Recognition of a HerA barrel domain-containing protein by a nanobody

A protein surface that sets charged side chains beside exposed leucines poses a double problem. A binder must cover the hydrocarbon while compensating any charge it takes out of water. Such a surface occurs on the target here, a helicase HerA barrel domain-containing protein from Chloroflexota, whose partner is a 118-residue nanobody. All structures and binding effects described are computed predictions, not measurements.

Target sequence: MEPIFIGRVTRCSTRGFVGALRAPEPELPIFGGFCKAKAQQGKSHVIGAIYNISIEDDEFTRQMAATERPIEEELVDQQFLRQIPVEYGVLSIGYRANDQFIYALPPQPPLALAPIQVMTSEEIIDFTRQLNFIPLILSADNLPADDLLAACLKNAASIRKGPEQTSFLLEAGRYCARLLSDDLNRLENVLRNLQPEGMRRA

Starting nanobody: QVQLQESGGGLVQAGGSLRLSCTTSGFGVSEGLLSWFRQAPGEEREFVGRIDSDDGDTRYADSVKGRFTISRDNAKNTFYLQMNSLKTEDTAVYYCAAYDLQRHALYWGQGTQVTVSS

Backbone model:
Amino acid sequence: MEPIFIGRVTRCSTRGFVGALRAPEPELPIFGGFCKAKAQQGKSHVIGAIYNISIEDDEFTRQMAATERPIEEELVDQQFLRQIPVEYGVLSIGYRANDQFIYALPPQPPLALAPIQVMTSEEIIDFTRQLNFIPLILSADNLPADDLLAACLKNAASIRKGPEQTSFLLEAGRYCARLLSDDLNRLENVLRNLQPEGMRRA
Amino acid sequence: QVQLQESGGGLVQAGGSLRLSCTTSGFGVSEGLLSWFRQAPGEEREFVGRIDSDDGDTRYADSVKGRFTISRDNAKNTFYLQMNSLKTEDTAVYYCAAYDLQRHALYWGQGTQVTVSS
Repeated sequence: MEPIFIGRVTRCSTRGFVGALRAPEPELPIFGGFCKAKAQQGKSHVIGAIYNISIEDDEFTRQMAATERPIEEELVDQQFLRQIPVEYGVLSIGYRANDQFIYALPPQPPLALAPIQVMTSEEIIDFTRQLNFIPLILSADNLPADDLLAACLKNAASIRKGPEQTSFLLEAGRYCARLLSDDLNRLENVLRNLQPEGMRRA
Repeated sequence: QVQLQESGGGLVQAGGSLRLSCTTSGFGVSEGLLSWFRQAPGEEREFVGRIDSDDGDTRYADSVKGRFTISRDNAKNTFYLQMNSLKTEDTAVYYCAAYDLQRHALYWGQGTQVTVSS
């Protein structure tokens, strides 16, 4: 499979890193998406969950949007020619070393300017075959951890088919329920987004 | 429609025992995580314990370990909280809760009062 890149590291720590790119791009980061970046001189990959996607508002874009009678072809040309800065946070949720996933903070962060890649469906399935990344998300500070976890689980489920998707959601729900047994408010926060619309507590 | 109903609460002397029951309808006790919580006046709702219906794995709050036991009866769609060696600090309204793994939904009972006198 061809790698899909979504930018480069601008700030980094073992807990997470910040990525940046300029739109338009073939792929944009999505909230709850899985990505990776090389670390330890290429000996490992930090695995992360994407959050806090910011798209820079600029003065030219505001002026064009406010133009009373824009020419549509000119708007399309300007959108294509302008590269709008996009910045996003990535939470470290594990790393891969020696062909094994380790569900812990990485020993070293990726370096600045390291390319950030979208994980393939196969890689996401392999990584989420074990659920030990979940506590790393739930313990994160200064981000919407419950919403991020729900988005990550929906992403991982959506790439599975039929009974495998159902089995994954069942096991993820059980894992979350056992982990959050004493905090049912957080459990509801995580799992309400996994319910079909209209299913609510009576 | 899922409903949970607690029963078995009441007044008991310190050192005594009491068994609470939670009867479910619309939800099988074999299909989720089954929990007990309690709330004393003026306090936050507190976790007491839970049992995973799949493998029978249990977890209890430190304050009740060794004194309280959760069990279930699938045939009666009921799960229980056996409370032994009761202390006055155990006085609270006790709630059962069930997490339905299939629906990804959480259900609560209405609560039953337990009062432990010295």

Residues are numbered sequentially along each chain, not by an antibody scheme. The target's site is mostly helical, with Arg174 and Arg178 amid nonpolar residues such as Leu169, Ala177, Leu184 and Leu191, and with Ser181 and Asp182 in a loop. In the starting model, the nanobody's CDR2 faces the arginines and the loop, CDR3 lies against the helices, and CDR1 and the framework add packing. Each candidate is made from the best design so far and compared with it.

With L33E and D52E, the nanobody's predicted grip on the target loosens greatly. Binder Leu33, in CDR1, originally rests against target Arg174, Ala177 and Arg178, while Asp52, in CDR2, forms salt bridges with both arginines. The candidate cannot be placed reliably on the target. Glutamate might seem suited to a basic patch, but burying a charge beside alanine or lengthening an established ion pair could each be costly. Neither replacement is kept.

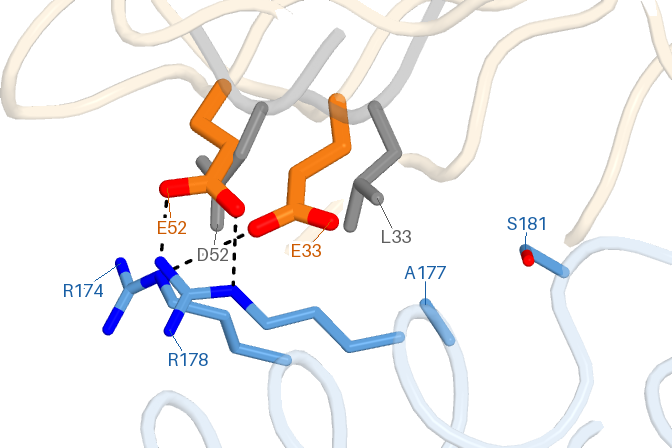
L33E and D52E beside target Arg174, Ala177, Arg178 and Ser181, with old side chains gray, new ones orange and target residues blue. Here and below, any dashes link polar atoms that lie close in one sampled model; the text goes by what most predictions agree on, which may be fewer bonds.

Against the starting design, the R59Y candidate is predicted to be much the weaker binder. Arg59 of CDR2 pairs with target Asp182, and with tyrosine in its place no dependable complex emerges. Since this replacement stands alone, it suggests that the ion pair matters and that a neutral aromatic ring cannot stand in for it. Arg59 stays.

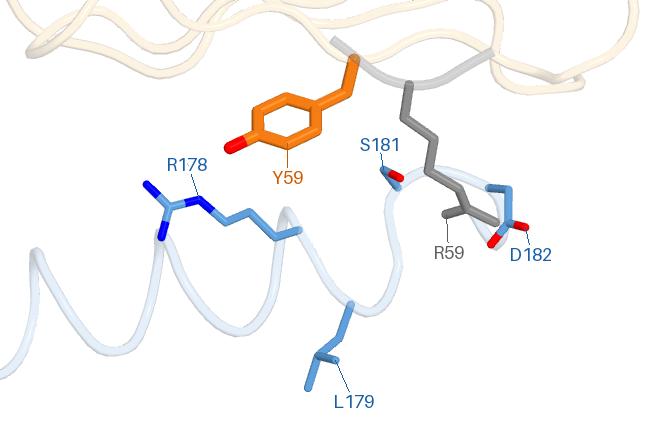
R59Y with target Arg178, Leu179, Ser181 and Asp182.

For L33F with L106M, the computed effect on binding is strongly unfavorable. Binder Leu33 fits against target Ala177 and the arginines, and Leu106 of CDR3 touches target Leu184. Both replacements remain hydrophobic, yet the binding mode becomes uncertain. Shape is a plausible cause, though the bulky ring cannot be judged apart from the flexible methionine. The starting design stands.

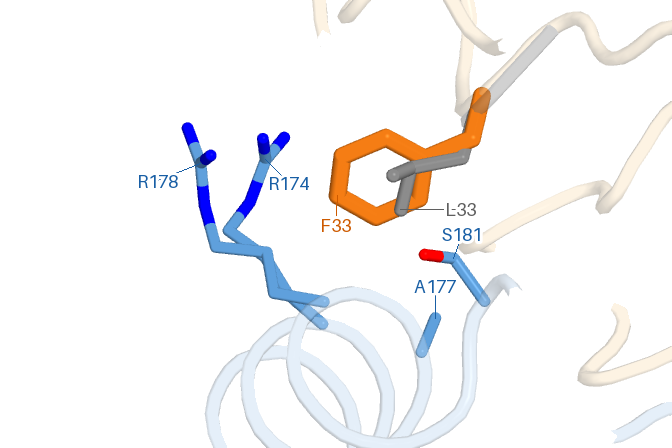
L33F with target Arg174, Ala177, Arg178 and Ser181.

After R103T and H104M, both in CDR3, predicted affinity improves. Binder Arg103 only grazes target Gln195, whereas Thr103 makes a backbone hydrogen bond to it and lies against target Met199, Arg200 and Arg201. Binder His104 touches target Leu169, and Met104 extends that contact to Leu170, Leu194 and Met199. Elsewhere, binder Glu31 gains a salt bridge to target Arg201. A pliable, nonpolar methionine probably suits the leucines better than an imidazole does, and removing a positive charge near the target's basic tail may also help. Both replacements are carried forward.

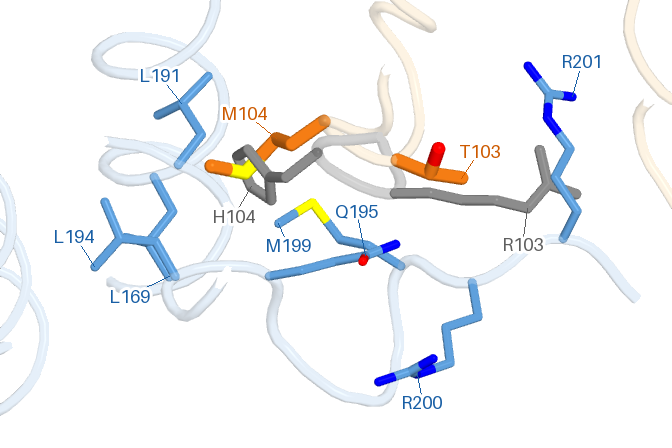
H104M and R103T with target Leu169, Leu194, Gln195, Met199 and Arg201.

For R50L, L101K and L106R together, binding is expected to be far weaker than in the best design so far. Arg50 of CDR2 hydrogen-bonds to target Ser181, while Leu101 and Leu106 of CDR3 rest on target Arg174 and Leu184, respectively. The candidate has no trustworthy bound structure and is dropped. It gives up a hydrogen-bond donor and would bring positive charges to both an arginine and a leucine, any of which might explain the loss.

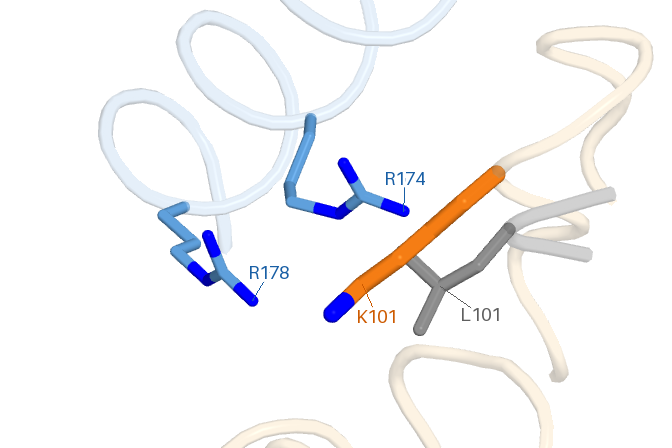
L101K, laid onto the earlier design's pose, with target Arg174 and Arg178.

With D100H, Q102L and L106I in CDR3, the modelled grip tightens. Binder Ile106 keeps the contact with target Leu184 and also reaches Leu187 and Glu188. His100 has no steady partner, so the salt bridge from Asp100 to target Arg201 disappears, and Leu102, like the glutamine before it, only brushes the target. Binder Asp52 meanwhile gains an ion pair with target Arg174. The broader packing of the branched isoleucine is an attractive explanation, but its contribution is not isolated. All three replacements are kept.

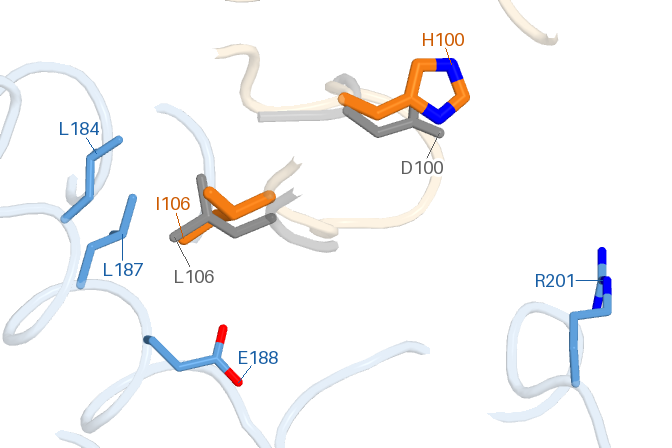
L106I and D100H with target Leu184, Leu187, Glu188 and Arg201.

Compared with the best design so far, the D54A candidate is predicted to be the stronger binder. Asp54 of CDR2 both touches target Arg174 and forms a salt bridge with it, while alanine retains only the touch. Binder Asp52, Asp55 and Asp57 already supply negative charge here, so a further carboxylate may cost more in desolvation and repulsion than its ion pair repays. Ala54 is carried forward.

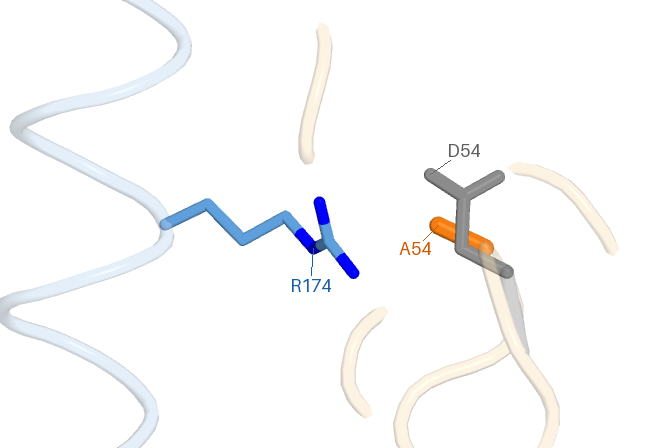
D54A with target Arg174.

The computed effect of D57L with L101R is unfavorable for binding. Asp57 of CDR2 lies against target Arg178 and pairs with its charge, but Leu57 finds no lasting contact. In CDR3, the packing of Leu101 against target Arg174 gives way to a close approach of like charges. Both changes appear to worsen the electrostatic match, and neither is kept.

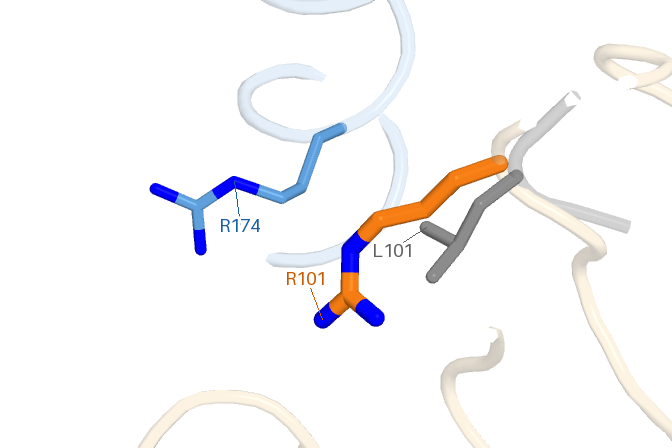
L101R with target Arg174.

After R50K, R59T and Y99I, predicted affinity is sharply reduced. Beforehand, binder Arg50 and Arg59 engage target Ser181 and Asp182. Tyr99 of CDR3 hydrogen-bonds to the backbone of target Gly173 and nestles against Ala177, Leu187 and Leu191. The candidate yields no credible arrangement and is set aside. Losing Arg59 could be enough, as R59Y suggests, although isoleucine also lacks the reach and hydroxyl of tyrosine.

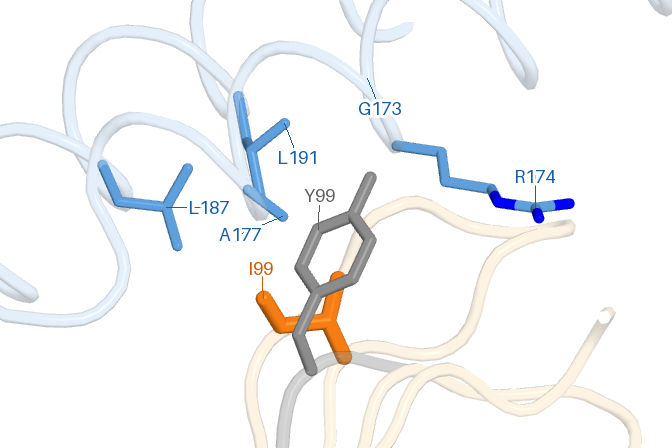
Y99I with target Gly173, Ala177, Leu187 and Leu191.

With G32A and A54D, we would expect weaker binding than in the best design so far. Position 32 of CDR1 makes no steady target contact as either glycine or alanine. The restored Asp54 regains its salt bridge to target Arg174, but binder Asp55 loses its bridges to Arg174 and Arg178, and binder Asp57 packs less against Arg178. This fits the idea that crowded carboxylates compete, though G32A may contribute. Gly32 and Ala54 remain.

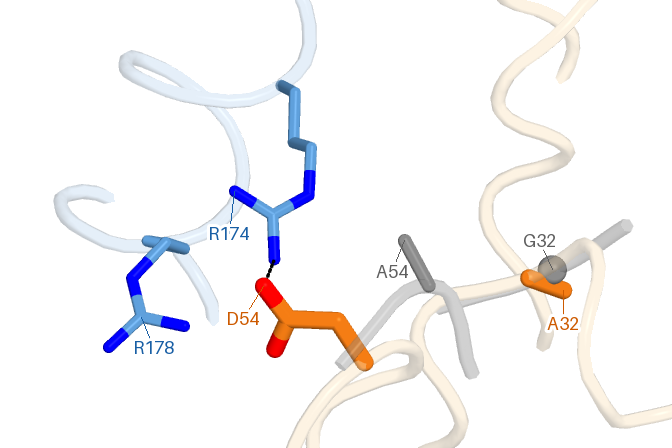
A54D and G32A with target Arg174 and Arg178.

With D57Q and I106Y, the predicted grip loosens. Binder Gln57 offers target Arg178 a hydrogen bond in place of a salt bridge. Tyr106 touches target Leu184 and Leu187, where Ile106 touches Leu187 and Glu188 in the best design so far, and binder Met104 loses contact with target Leu191. The missing charge may be responsible, or the large ring may disturb neighboring packing. The candidate is not retained.

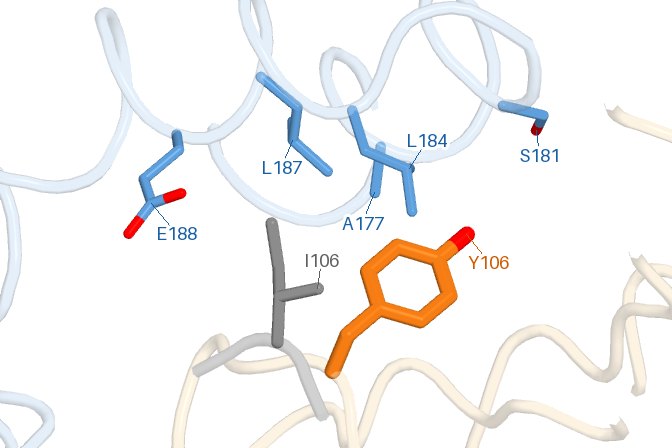
I106Y with target Leu184, Leu187 and Glu188.

Relative to the best design so far, the candidate with L101M, M104F and I106K is modelled as a far weaker binder. These CDR3 positions ordinarily cover much of the helical surface: Leu101 meets target Arg174, Met104 meets Leu169, Leu170, Leu191 and Leu194, and Ile106 meets Leu187 and Glu188. The new contacts cannot be assigned with confidence. Lysine might pair with Glu188 but would sit beside leucine, and a rigid phenyl ring may not fit where methionine does. All three are discarded.

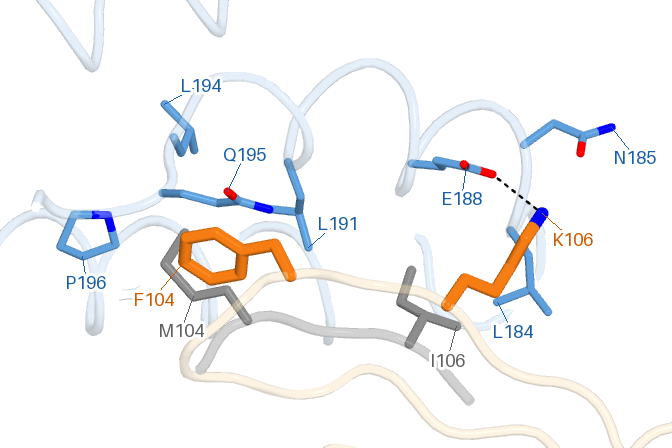
M104F and I106K with target Leu184, Glu188, Leu191 and Leu194.

For R50Q with Y99D, the predicted effect on binding is highly unfavorable. The replacements remove the binder side chains that hydrogen-bond to target Ser181 and Gly173, and no well-defined complex results. Glutamine would relieve the closeness of binder Arg50 to the like-charged target Arg178, but any benefit is outweighed. One likely cost is a short, charged aspartate where the tyrosine ring covers nonpolar residues. Neither change is kept.

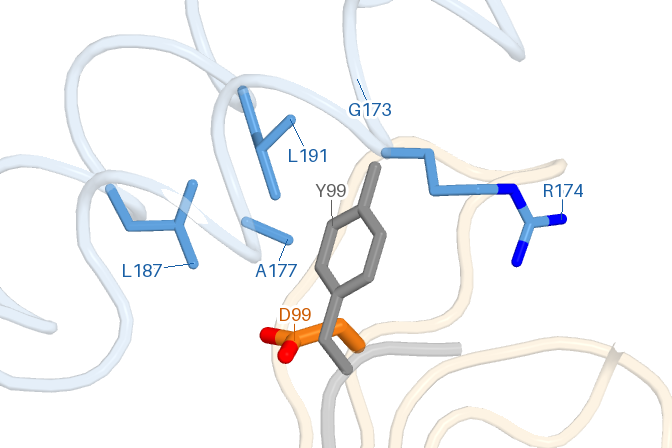
Y99D with target Gly173, Ala177, Leu187 and Leu191.

After Y99F and L102Y, computed affinity falls steeply. Binder Phe99 still touches target Ala177 and Leu191, but loses the hydrogen bond to Gly173 and the packing against Gly173 and Leu187. Binder position 102 stays peripheral, skimming target Met199 and Ala202 instead of Leu170. The contacts point to the Tyr99 hydroxyl as an anchor for the ring, although L102Y cannot be excluded as a cause. The best design so far is unchanged.

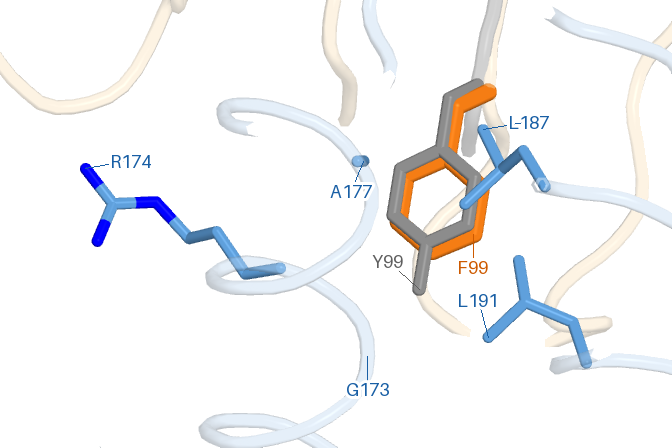
Y99F with target Gly173, Ala177, Leu187 and Leu191.

For D52Y with D55A, binding is expected to be much weaker than in the best design so far. Each of these CDR2 aspartates forms salt bridges with target Arg174 and Arg178, and without them the nanobody finds no convincing placement. The benefit of removing the charge at position 54 evidently does not extend to this pair, though the bulk of tyrosine may add to the damage. Both aspartates stay.

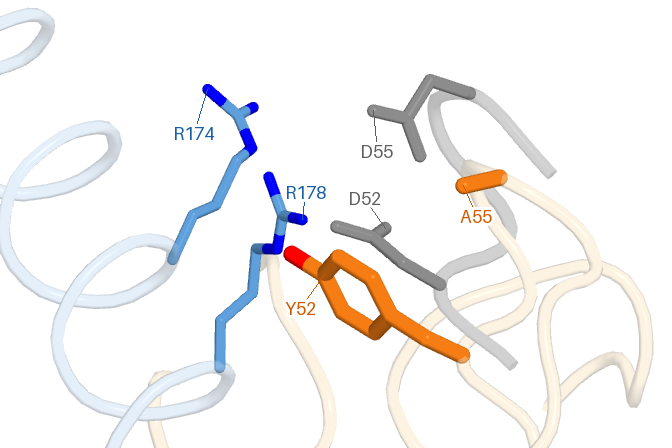
D52Y and D55A with target Arg174 and Arg178.

With R50A, D52E and Y99I, the modelled grip slackens greatly. The original binder residues engage target Ser181, the arginine pair and the surface around Gly173, respectively. The candidate's pose is too uncertain to interpret, and it is rejected. Glutamate preserves charge but changes reach, while alanine and isoleucine cannot form side-chain hydrogen bonds, so the cause may be shared.

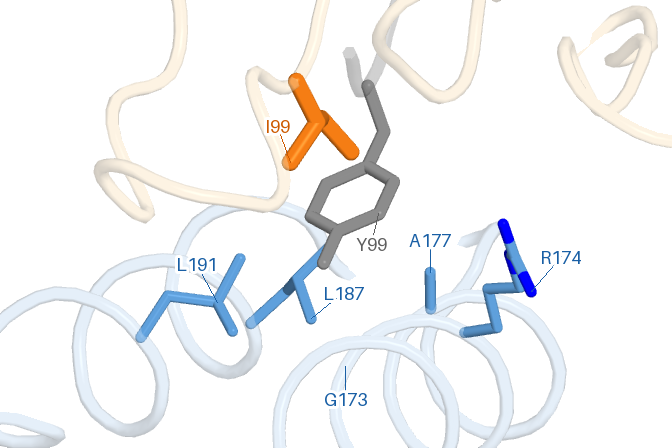
Y99I with target Gly173, Arg174, Ala177, Leu187 and Leu191.

The best design overall is the D54A candidate, which also carries D100H, Q102L, R103T, H104M and L106I. Its predicted binding is far better than that of the starting design, and its interface is modelled with confidence.

Final nanobody: QVQLQESGGGLVQAGGSLRLSCTTSGFGVSEGLLSWFRQAPGEEREFVGRIDSADGDTRYADSVKGRFTISRDNAKNTFYLQMNSLKTEDTAVYYCAAYHLLTMAIYWGQGTQVTVSS

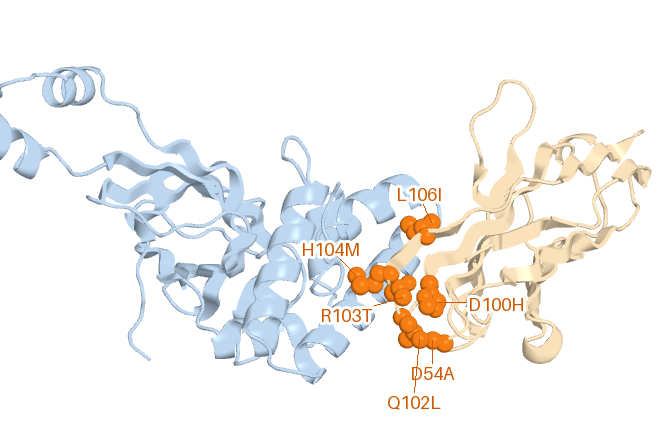
The whole final complex, with the target pale blue, the binder pale orange and side chains that differ from the start as orange spheres.

On the polar part of this site, the predictions favor carefully placed charges. Binder Asp52, Asp55 and Asp57 serve the target's Arg174 and Arg178, while position 54 does better as alanine than as another aspartate. Binder Arg59 pairs with target Asp182, a preference supported by a single replacement, and Arg50 hydrogen-bonds to target Ser181. Framework Phe37, Phe47 and Trp108, which are never varied, cover the target's loop and Leu184.

On the helices, the predictions favor tyrosine at binder position 99, flexible methionine at 104 among the target's leucines, isoleucine at 106, and leucines at 33 and 101 against the target's arginines. These preferences rest on combined replacements and are less certain individually. The models weigh against adding charge or aromatic bulk at the aliphatic positions, placing a cation beside target Arg174, removing the Tyr99 hydroxyl, and assuming that every added salt bridge helps.